# Reshaping a minibinder on the surface of a PAS domain

The surface this binder covers is a patchwork of short helices, strands and loops on a PAS domain-containing protein from Minwuia. Prolines, leucines and aromatic rings make much of it hydrophobic, and charged side chains, mostly acidic, are scattered among them.

The target sequence: MSDPLHPETGQPLLSDVNRALRDHWLTLRGEGPGLPSWDAFDPVAVPRLLPYLVVVEVVGDPPVIRYRLVGTFITELAGRDATGRTLDAALYGDRLEAMIWTFRRCAEKAVPLATLGSVHFAEKEWVTAEHIFLPFAWGLNADRAGIVLSGLDVLAGDQRLAGRSRDVELILVWRK

The starting minibinder, 63 residues with four helices: MRRDDEEADEYIEQVVRWLKRFFPDKLEERGISDEELIEILRKAYKIRDPSKREILRYIRERR

The two are predicted to dock like this:
């Protein structure tokens, strides 16, 4: 079975928002290979990015994914606010299982991940959804991330993805 | 009346509630006043990408 987190895929992020989130995460991490502490994250330092964020906690054994914060761009996109709830179909619809898997894998592997998918809204119109997943050290379990900071942006669609699939394509974002 | 100012006020109100709910210790640690926080968020709203609002409008019309 192929590992969907392939370190050599190295595809660039399409969203300026997600690139800024990645760069901020790298700054908080510093030079070491470990995770930045969630205590170092300061939302007042990145106010432009806040609308695009989902923050989840990864708690328990087996791990459960719980929303901690859902940004305004995302609640407008989904049509509802899921803050304080367990991860559910309210934000992700058909993609819920893929998203749960991706949050969990980000936490367990403790590496940044990105996904790319397309959403079909009209027969010939498409929107590309790009997610980034950024792990942070939090809580008592030192072997995984206790917080995952995710960014979601939508972009003018990739027409070659239109009409074929709403599948999530996994893009591994290399740590620098 | 300026519609952008009303959207900014709604955005700022929502984000202030979120920050106080989820980051109370960070706000207290910074010693940031509500006025300072509001000004930071007003700046963030002004640089928000207008094309994202168009995409959201498109999606809302399809619901």
């Amino acid at each position: 079975m192929s590992d969907p987190l392939h370190p050599e895929t190295g595809q660039p992020l399409l969203s300026d928002v997600n690139r800024a989130l990645r760069d901020h995460w790298l700054t908080l991490r510093g030079e070491g290979p470990g995770l930045p502490s969630w205590d170092a994250f300061d939302p007042v330092a990145v106010p432009r990015l806040l609308p695009y964020l989902v923050v989840v906690e990864v708690v328990g054994d087996p791990p459960v994914i719980r929303y901690r914060l859902v940004g305004t761009f995302i609640t407008e996109l989904a049509g509802r606010d899921a803050t304080g709830r367990t991860l559910d179909a309210a934000l992700y619809g058909d993609r819920l299982e893929a998203m749960i898997w991706t949050f969990r894998r980000c936490a367990e592997k403790a590496v940044p991940l990105a996904t790319l998918g397309s959403v079909h809204f009209a027969e010939k119109e498409w929107v590309t959804a790009e997610h980034i997943f950024l792990p942070f050290a939090w809580g008592l379990n030192a072997d995984r991330a206790g917080i995952v900071l995710s960014g979601l942006d939508v972009l003018a669609g990739d027409q070659r993805l239109a009409g074929r699939s709403r599948d999530v394509e996994l893009i591994l974002v290399w740590r620098k | 009346m300026r519609r952008d100012d009303e959207e900014a006020d709604e955005y700022i109100e929502q984000v202030v509630r979120w920050l106080k709910r989820f980051f109370p210790d960070k706000l207290e640690e910074r010693g940031i006043s509500d006025e300072e926080l509001i000004e930071i968020l007003r700046k963030a709203y002004k640089i928000r990408d207008p094309s994202k609002r168009e995409i959201l409008r498109y999606i809302r019309e399809r619901r």

All structures here are computed rather than measured, as is every verdict on whether a replacement strengthens, weakens or preserves binding. Each step modifies the working design, meaning the best one so far.

## L to P at position 19, I to V at 47, K to R at 52

Should we expect these replacements to boost binding? No, expect a decline. Originally, the binder's L19 rests on target P43 and its I47 on target R48, while its K52 lies against target Y52 and F73 and forms a salt bridge with D153.

The variant cannot be placed reliably on the target. Proline may disrupt helix 1, but the three effects cannot be separated.

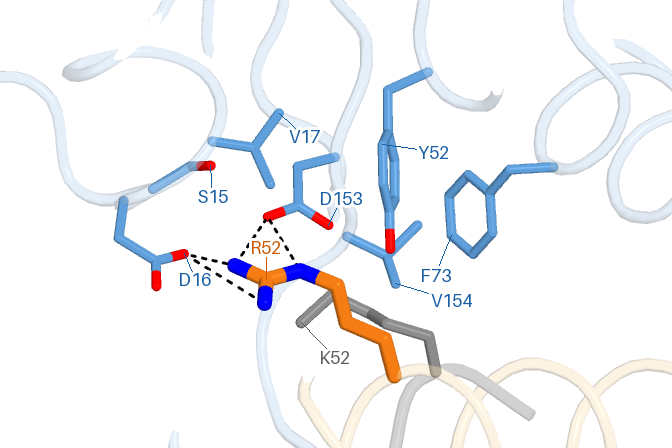
K to R at position 52, with the old side chain gray, the new one orange and target residues, including Y52, F73 and D153, blue. Only one of the repeated predictions is pictured each time, with dashes for its possible hydrogen bonds; the text counts only contacts that most of the models share.

## F to V at position 23

With valine here, how well is the binder predicted to bind? Probably less well than before. The binder's F23 reaches from a loop into a cluster of target W38, F41, P43 and L69. No dependable arrangement emerges with valine, which is presumably too small to fill the ring's place.

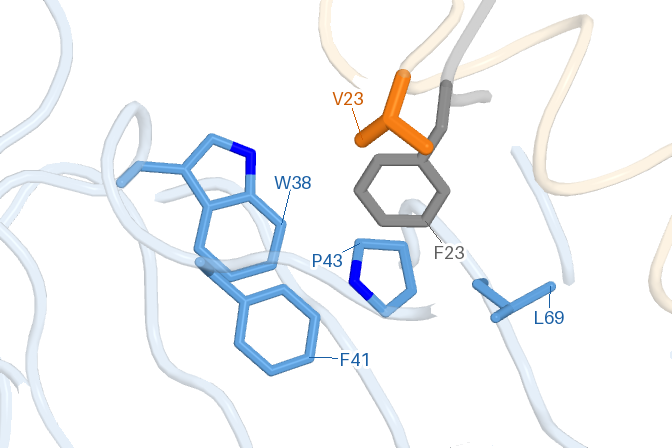
F to V at position 23, with target W38, F41, P43 and L69.

## Q to D at position 14

Might this variant be expected to bind more poorly? No, it should bind far better, and it becomes the working design. Both side chains only graze target T72 from helix 1, so the local contact does not explain the gain.

Elsewhere, binder L19 reaches target L50, and binder R21 forms a salt bridge with target D81. Binder K52 leaves target Y52 but gains a hydrogen bond to the backbone of V154.

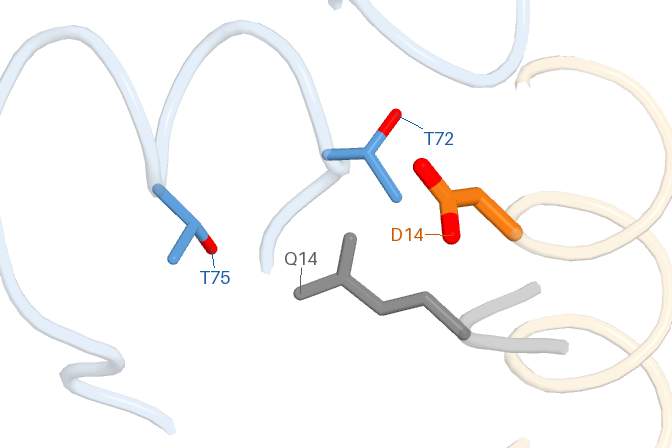
Q to D at position 14, beside target T72 and T75.

## A to K at position 44

Will lysine let the binder engage the target more strongly? No, far less strongly, by prediction. The binder's A44, in helix 3, sits against target P47 and R48, and the variant has no convincing fit. A long, positive side chain probably crowds this spot and may repel the target's arginine.

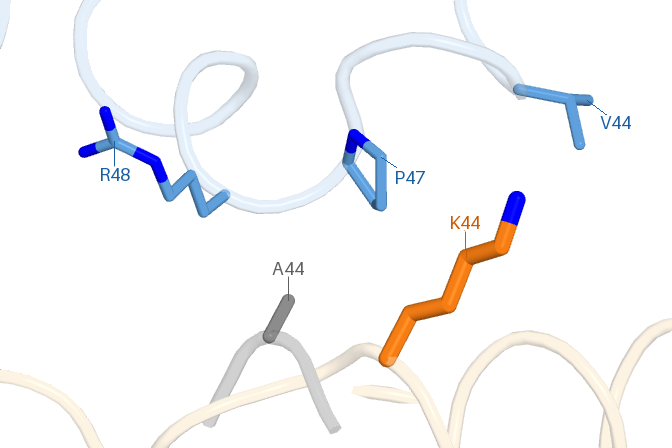
A to K at position 44, with target V44, P47 and R48.

## W to F at position 18

Is this replacement neutral for binding? No, it is predicted to be very harmful. From helix 1, binder W18 covers target L50, L69, V70, G71 and T72 and hydrogen-bonds to the backbone of V70.

With phenylalanine, the binder's placement becomes uncertain. The smaller ring offers less surface and has no NH to donate, and either loss could matter.

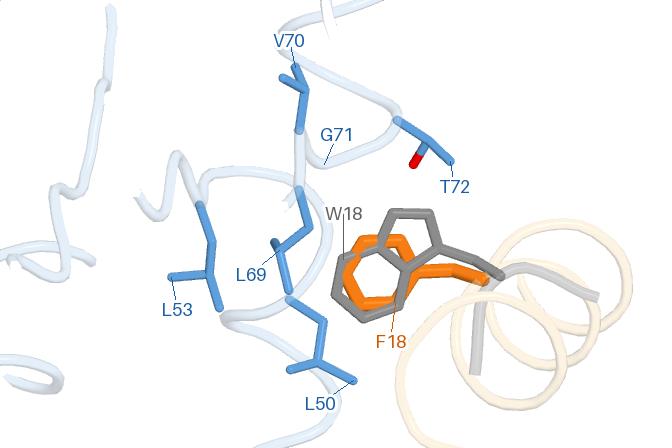
W to F at position 18, among target residues including L50, L69 and V70.

## R to N at position 30, I to M at 32, R to L at 63

Relative to the working design, would this trio be expected to raise or lower binding? Lower it, most likely. Binder R30, in helix 2, pairs with target D42 and leans on V44, which binder I32 also brushes. At the binder's tail, R63 touches target F121 and hydrogen-bonds to the backbone of A78.

The variant sits differently, and none of the new residues holds a lasting contact. Losing the arginines' polar links is a plausible cause, though none is tested alone.

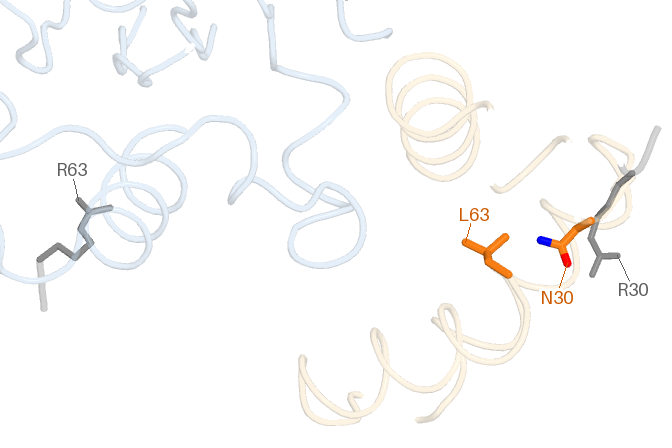
R to L at position 63 and R to N at 30, with the old binder overlaid on the new placement.

## Y to F at position 11, R to A at 53, L to F at 56

Should we expect a boost from these three? No, expect a steep decline. Binder Y11, in helix 1, touches target P51. In the binder's helix 4, R53 pairs with target E76, and L56 nestles against target F73, E76 and L77.

The variant yields no trustworthy complex. A rigid ring may fit poorly where leucine sits, but the lost charge or hydroxyl could also contribute.

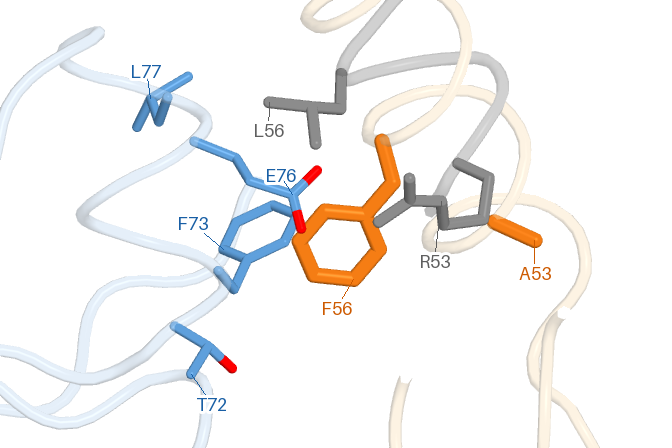
L to F at position 56 and R to A at 53, overlaid on the earlier placement beside target T72, F73, E76 and L77.

## V to T at position 15

How well is the binder expected to bind after this replacement? Probably better than before, so T15 is carried forward. Threonine resembles valine in shape but carries a hydroxyl, and both only skim target L50 from helix 1. Binder Y11 loses its contact with target P51. Nothing in these contacts accounts for the improvement.

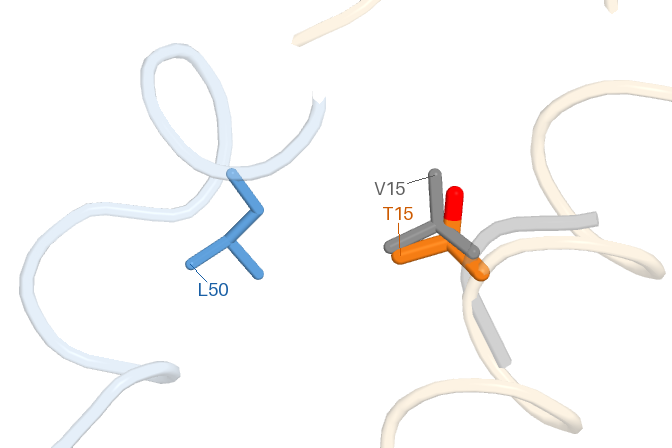
V to T at position 15, near target L50.

## L to M at position 27

Might the methionine variant be predicted to bind more poorly? Yes, poorer binding is expected. In helix 2, binder L27 hardly reaches target V44, whereas methionine settles against it, and binder Y58 gains a hydrogen bond to target K124. The decline is unexplained, a reminder that added contacts need not improve a design.

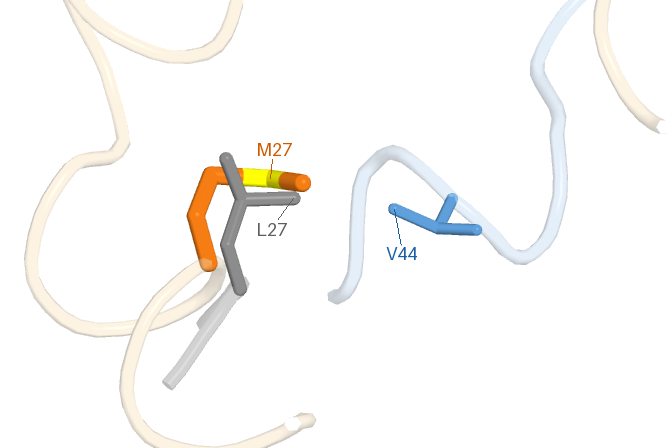
L to M at position 27, beside target V44.

## L to Y at position 19

Will tyrosine give the binder a stronger hold? No, a much weaker one is predicted. Binder L19, in helix 1, fits against target P43 and L50, while the variant finds no reliable seat. A bulky ring with a polar tip is probably too much for this hydrophobic space.

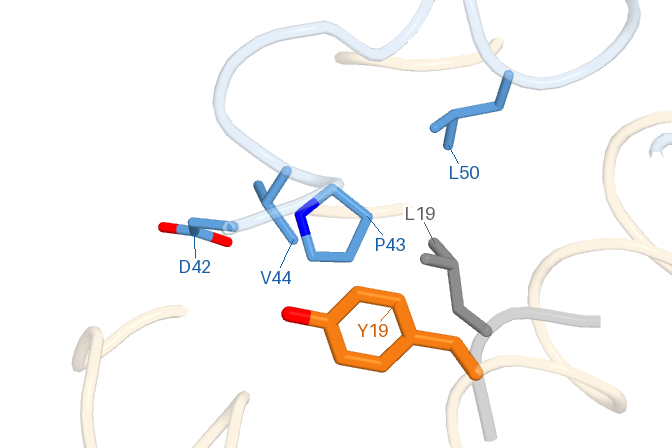
L to Y at position 19, overlaid on the earlier placement with target D42, P43, V44 and L50.

## L to V at position 19

Is valine a neutral choice at the same position? No, it is computed to be strongly detrimental. It barely reaches target P43 and L50, leucine's partners, and binder L37 comes away from target V44. Valine is hydrophobic but apparently too short, suggesting that size matters here in both directions.

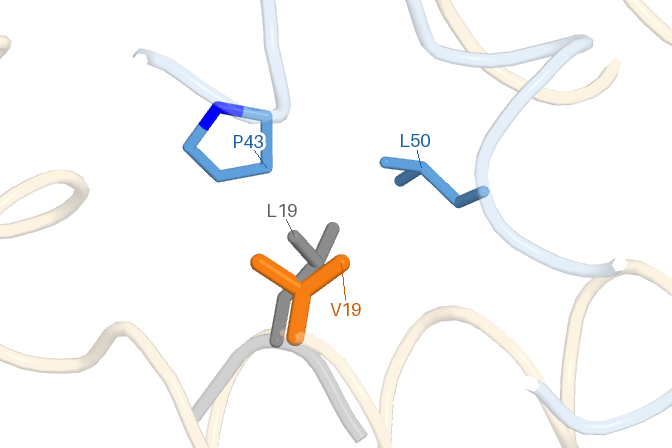
L to V at position 19, with target P43 and L50.

## L to T at position 27

Would threonine be expected to raise or lower binding? Lower it, most likely by a lot. Like leucine, it only grazes target V44, but binder R30 and L37 both stop pressing on that valine. Since methionine also fares worse, leucine's particular shape may help organize this part of the binder.

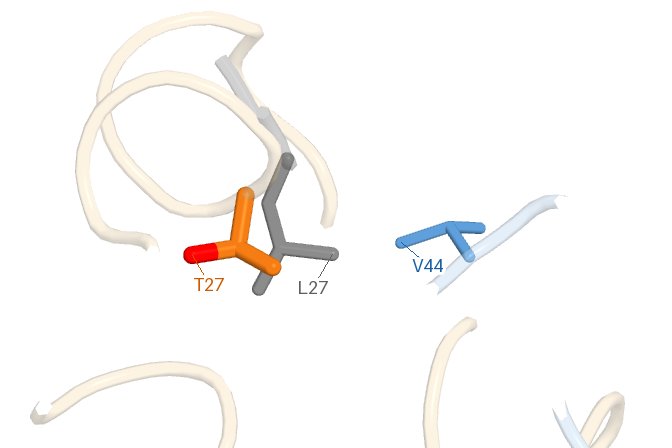
L to T at position 27, near target V44.

## R to S at position 2, Y to F at 45, I to P at 47

Should we expect these loop replacements to boost binding? Yes, a large boost is likely, and all three join the working design. None of the new residues touches the target consistently, and the contact between binder I47 and target R48 disappears.

Their neighbors rearrange, however. Binder I40 moves from target P47 to V44, binder A44 trades packing against target R48 for a hydrogen bond from its own backbone, and the binder's R48 gains a salt bridge with target E76. Proline may stiffen the loop in a useful shape, but no single replacement can take the credit.

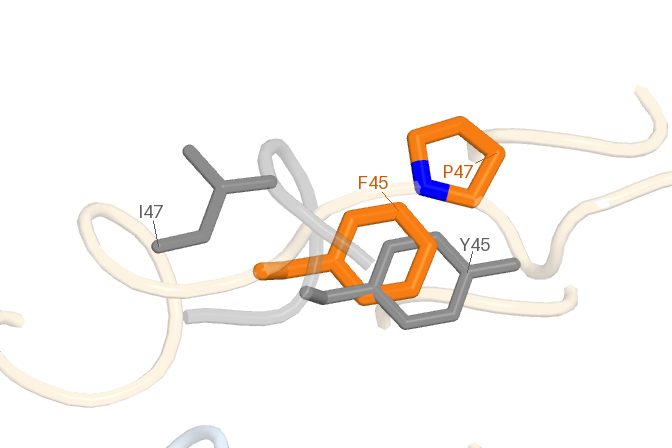
I to P at position 47 and Y to F at 45, with the old binder overlaid on the new placement.

## R to L at position 21, F to E at 45, Y to F at 58

After these replacements, how well is the binder predicted to bind? Probably far less well. Leucine cannot keep binder R21's salt bridge to target D81, binder E45 just brushes target R48, and the ring at 58 shifts from target A122 and K124 to W126.

Hydrogen bonds to target F41 and R48 also vanish, as does binder K52's contact with target F73. The blame could be shared.

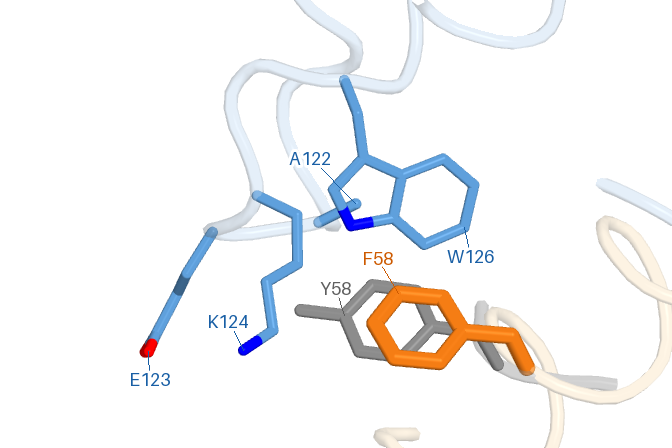
Y to F at position 58, with target A122, E123, K124 and W126.

## R to Y at position 53

Might this variant be expected to bind more poorly? No, binding should be similar, and the working design keeps R53. By now this helix 4 position has no persistent target contact with either side chain, which may explain its tolerance. Binder K52 picks up packing against target V154 without evident benefit.

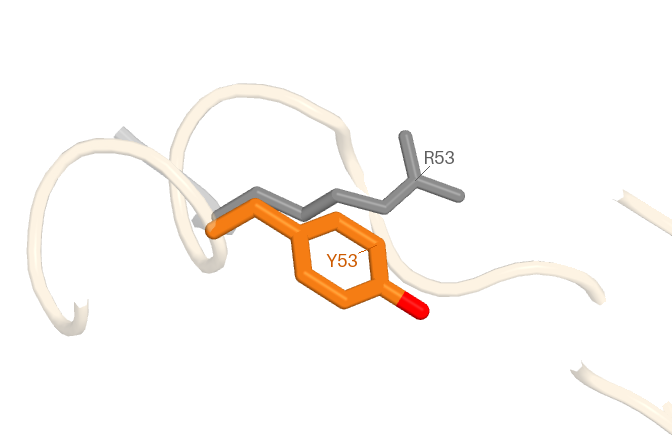
R to Y at position 53 of the binder.

## R to M at position 30, R to N at 48, Y to S at 58

Will this set let the binder engage more strongly? No, it is expected to engage far less strongly. Binder R30 loses target D42 and V44, binder R48 loses target F73 and E76, and binder Y58 loses target A122 and K124.

The new side chains find no stable partners, and the binder shifts. Removing salt bridges and packing at separate sites together probably takes away too much support.

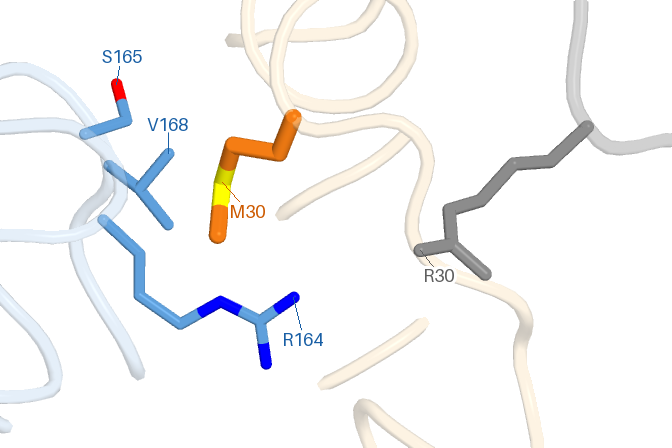
R to M at position 30, with the old binder overlaid on the new placement and target R164, S165 and V168 drawn.

## D to E at position 14, L to I at 19, Y to L at 58

Is this combination neutral for binding? Yes, the prediction is about neutral, and the working design stays. Binder E14 grazes target T72 as aspartate does, and binder I19 keeps target P43 and L50, plausibly because it matches leucine's size.

Binder L58 meets target W126 instead of A122 and K124. Hydrogen bonds to target F41 and R48 drop out, so they seem dispensable here.

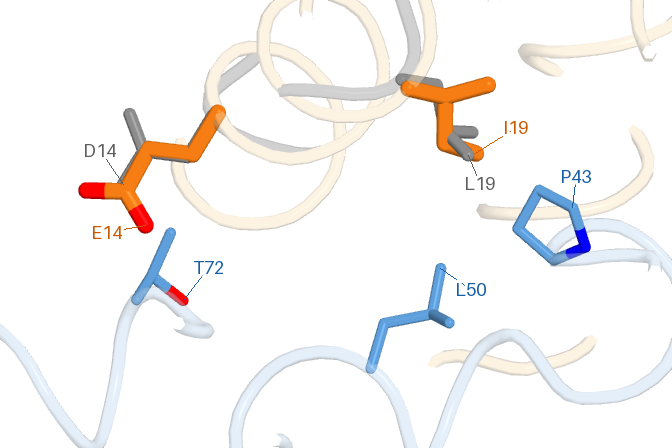
L to I at position 19 and D to E at 14, with target P43, L50 and T72.

## R to K at position 48

Would lysine in this binder loop be expected to raise or lower binding? Most likely neither, so arginine stays. Lysine still lies against target F73 but lacks the salt bridge to E76, and binder A44 loses its hydrogen bond. New contacts from binder Y11 to target P51 and binder R60 to target E76 may compensate.

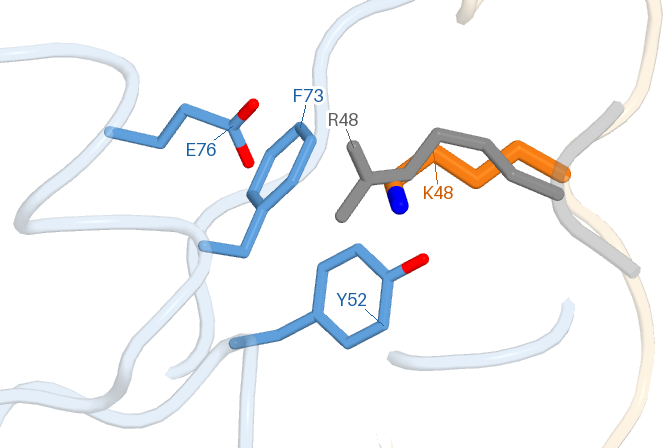
R to K at position 48, with target Y52, F73 and E76.

## F to D at position 45

Should we expect aspartate to boost binding? No, expect a sharp decline. Neither residue stays in touch with the target, so the effect looks indirect. Binder L41 gains target P47, but binder K52 leaves target F73, and hydrogen bonds to target F41 and R48 break.

The same losses appear in the step containing E45, suggesting that an acid in place of this ring unsettles the binder's loop.

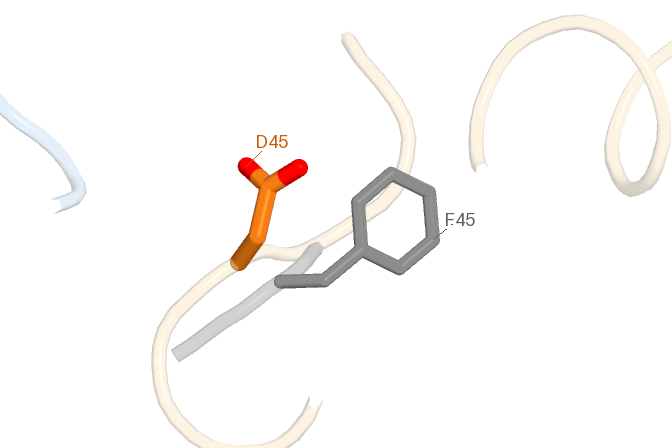
F to D at position 45 of the binder.

## What this target wants from a binder

The best design overall: MSRDDEEADEYIEDTVRWLKRFFPDKLEERGISDEELIEILRKAFKPRDPSKREILRYIRERR

It carries R to S at position 2, Q to D at 14, V to T at 15, Y to F at 45 and I to P at 47, and is predicted to bind far better than the start, with a confidently modelled interface.

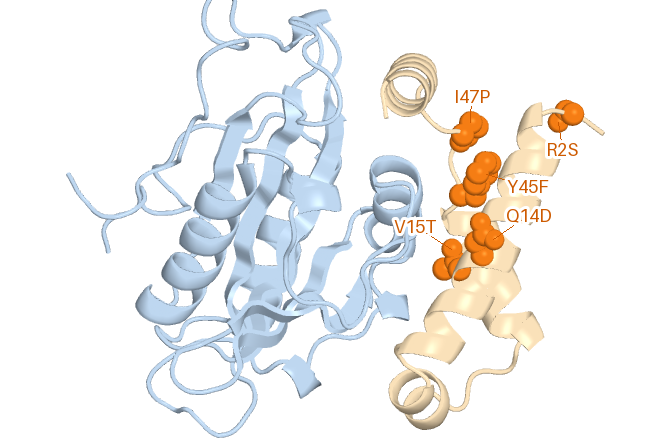
The final complex, with the target pale blue, the binder pale orange and side chains that differ from the start as orange spheres.

The predictions favor a closely fitted hydrophobic center. That means tryptophan at binder position 18 against target L50, L69 and V70, phenylalanine at 23 against target W38, F41 and P43, and a leucine-sized side chain at 19. Small alanine suits position 44, and leucine suits 27. In helix 4, binder I55, L56 and I59 cover more hydrophobic surface, including target F73, L77, F121 and W126, though none is tested alone.

Around that center, the models pair positive binder residues with target acids: R21 with D81, R30 with D42, K52 with D153, and R48 and R60 with E76. Lysine also serves at binder position 48.

The predicted gains come from binder positions with little direct contact: an acid at 14, threonine at 15, and S2, F45 and P47 together. The predictions argue against shrinking the binder's rings at 18 and 23, changing the size of residue 19, putting lysine at 44 or an acid at 45, and stripping several polar contacts at once.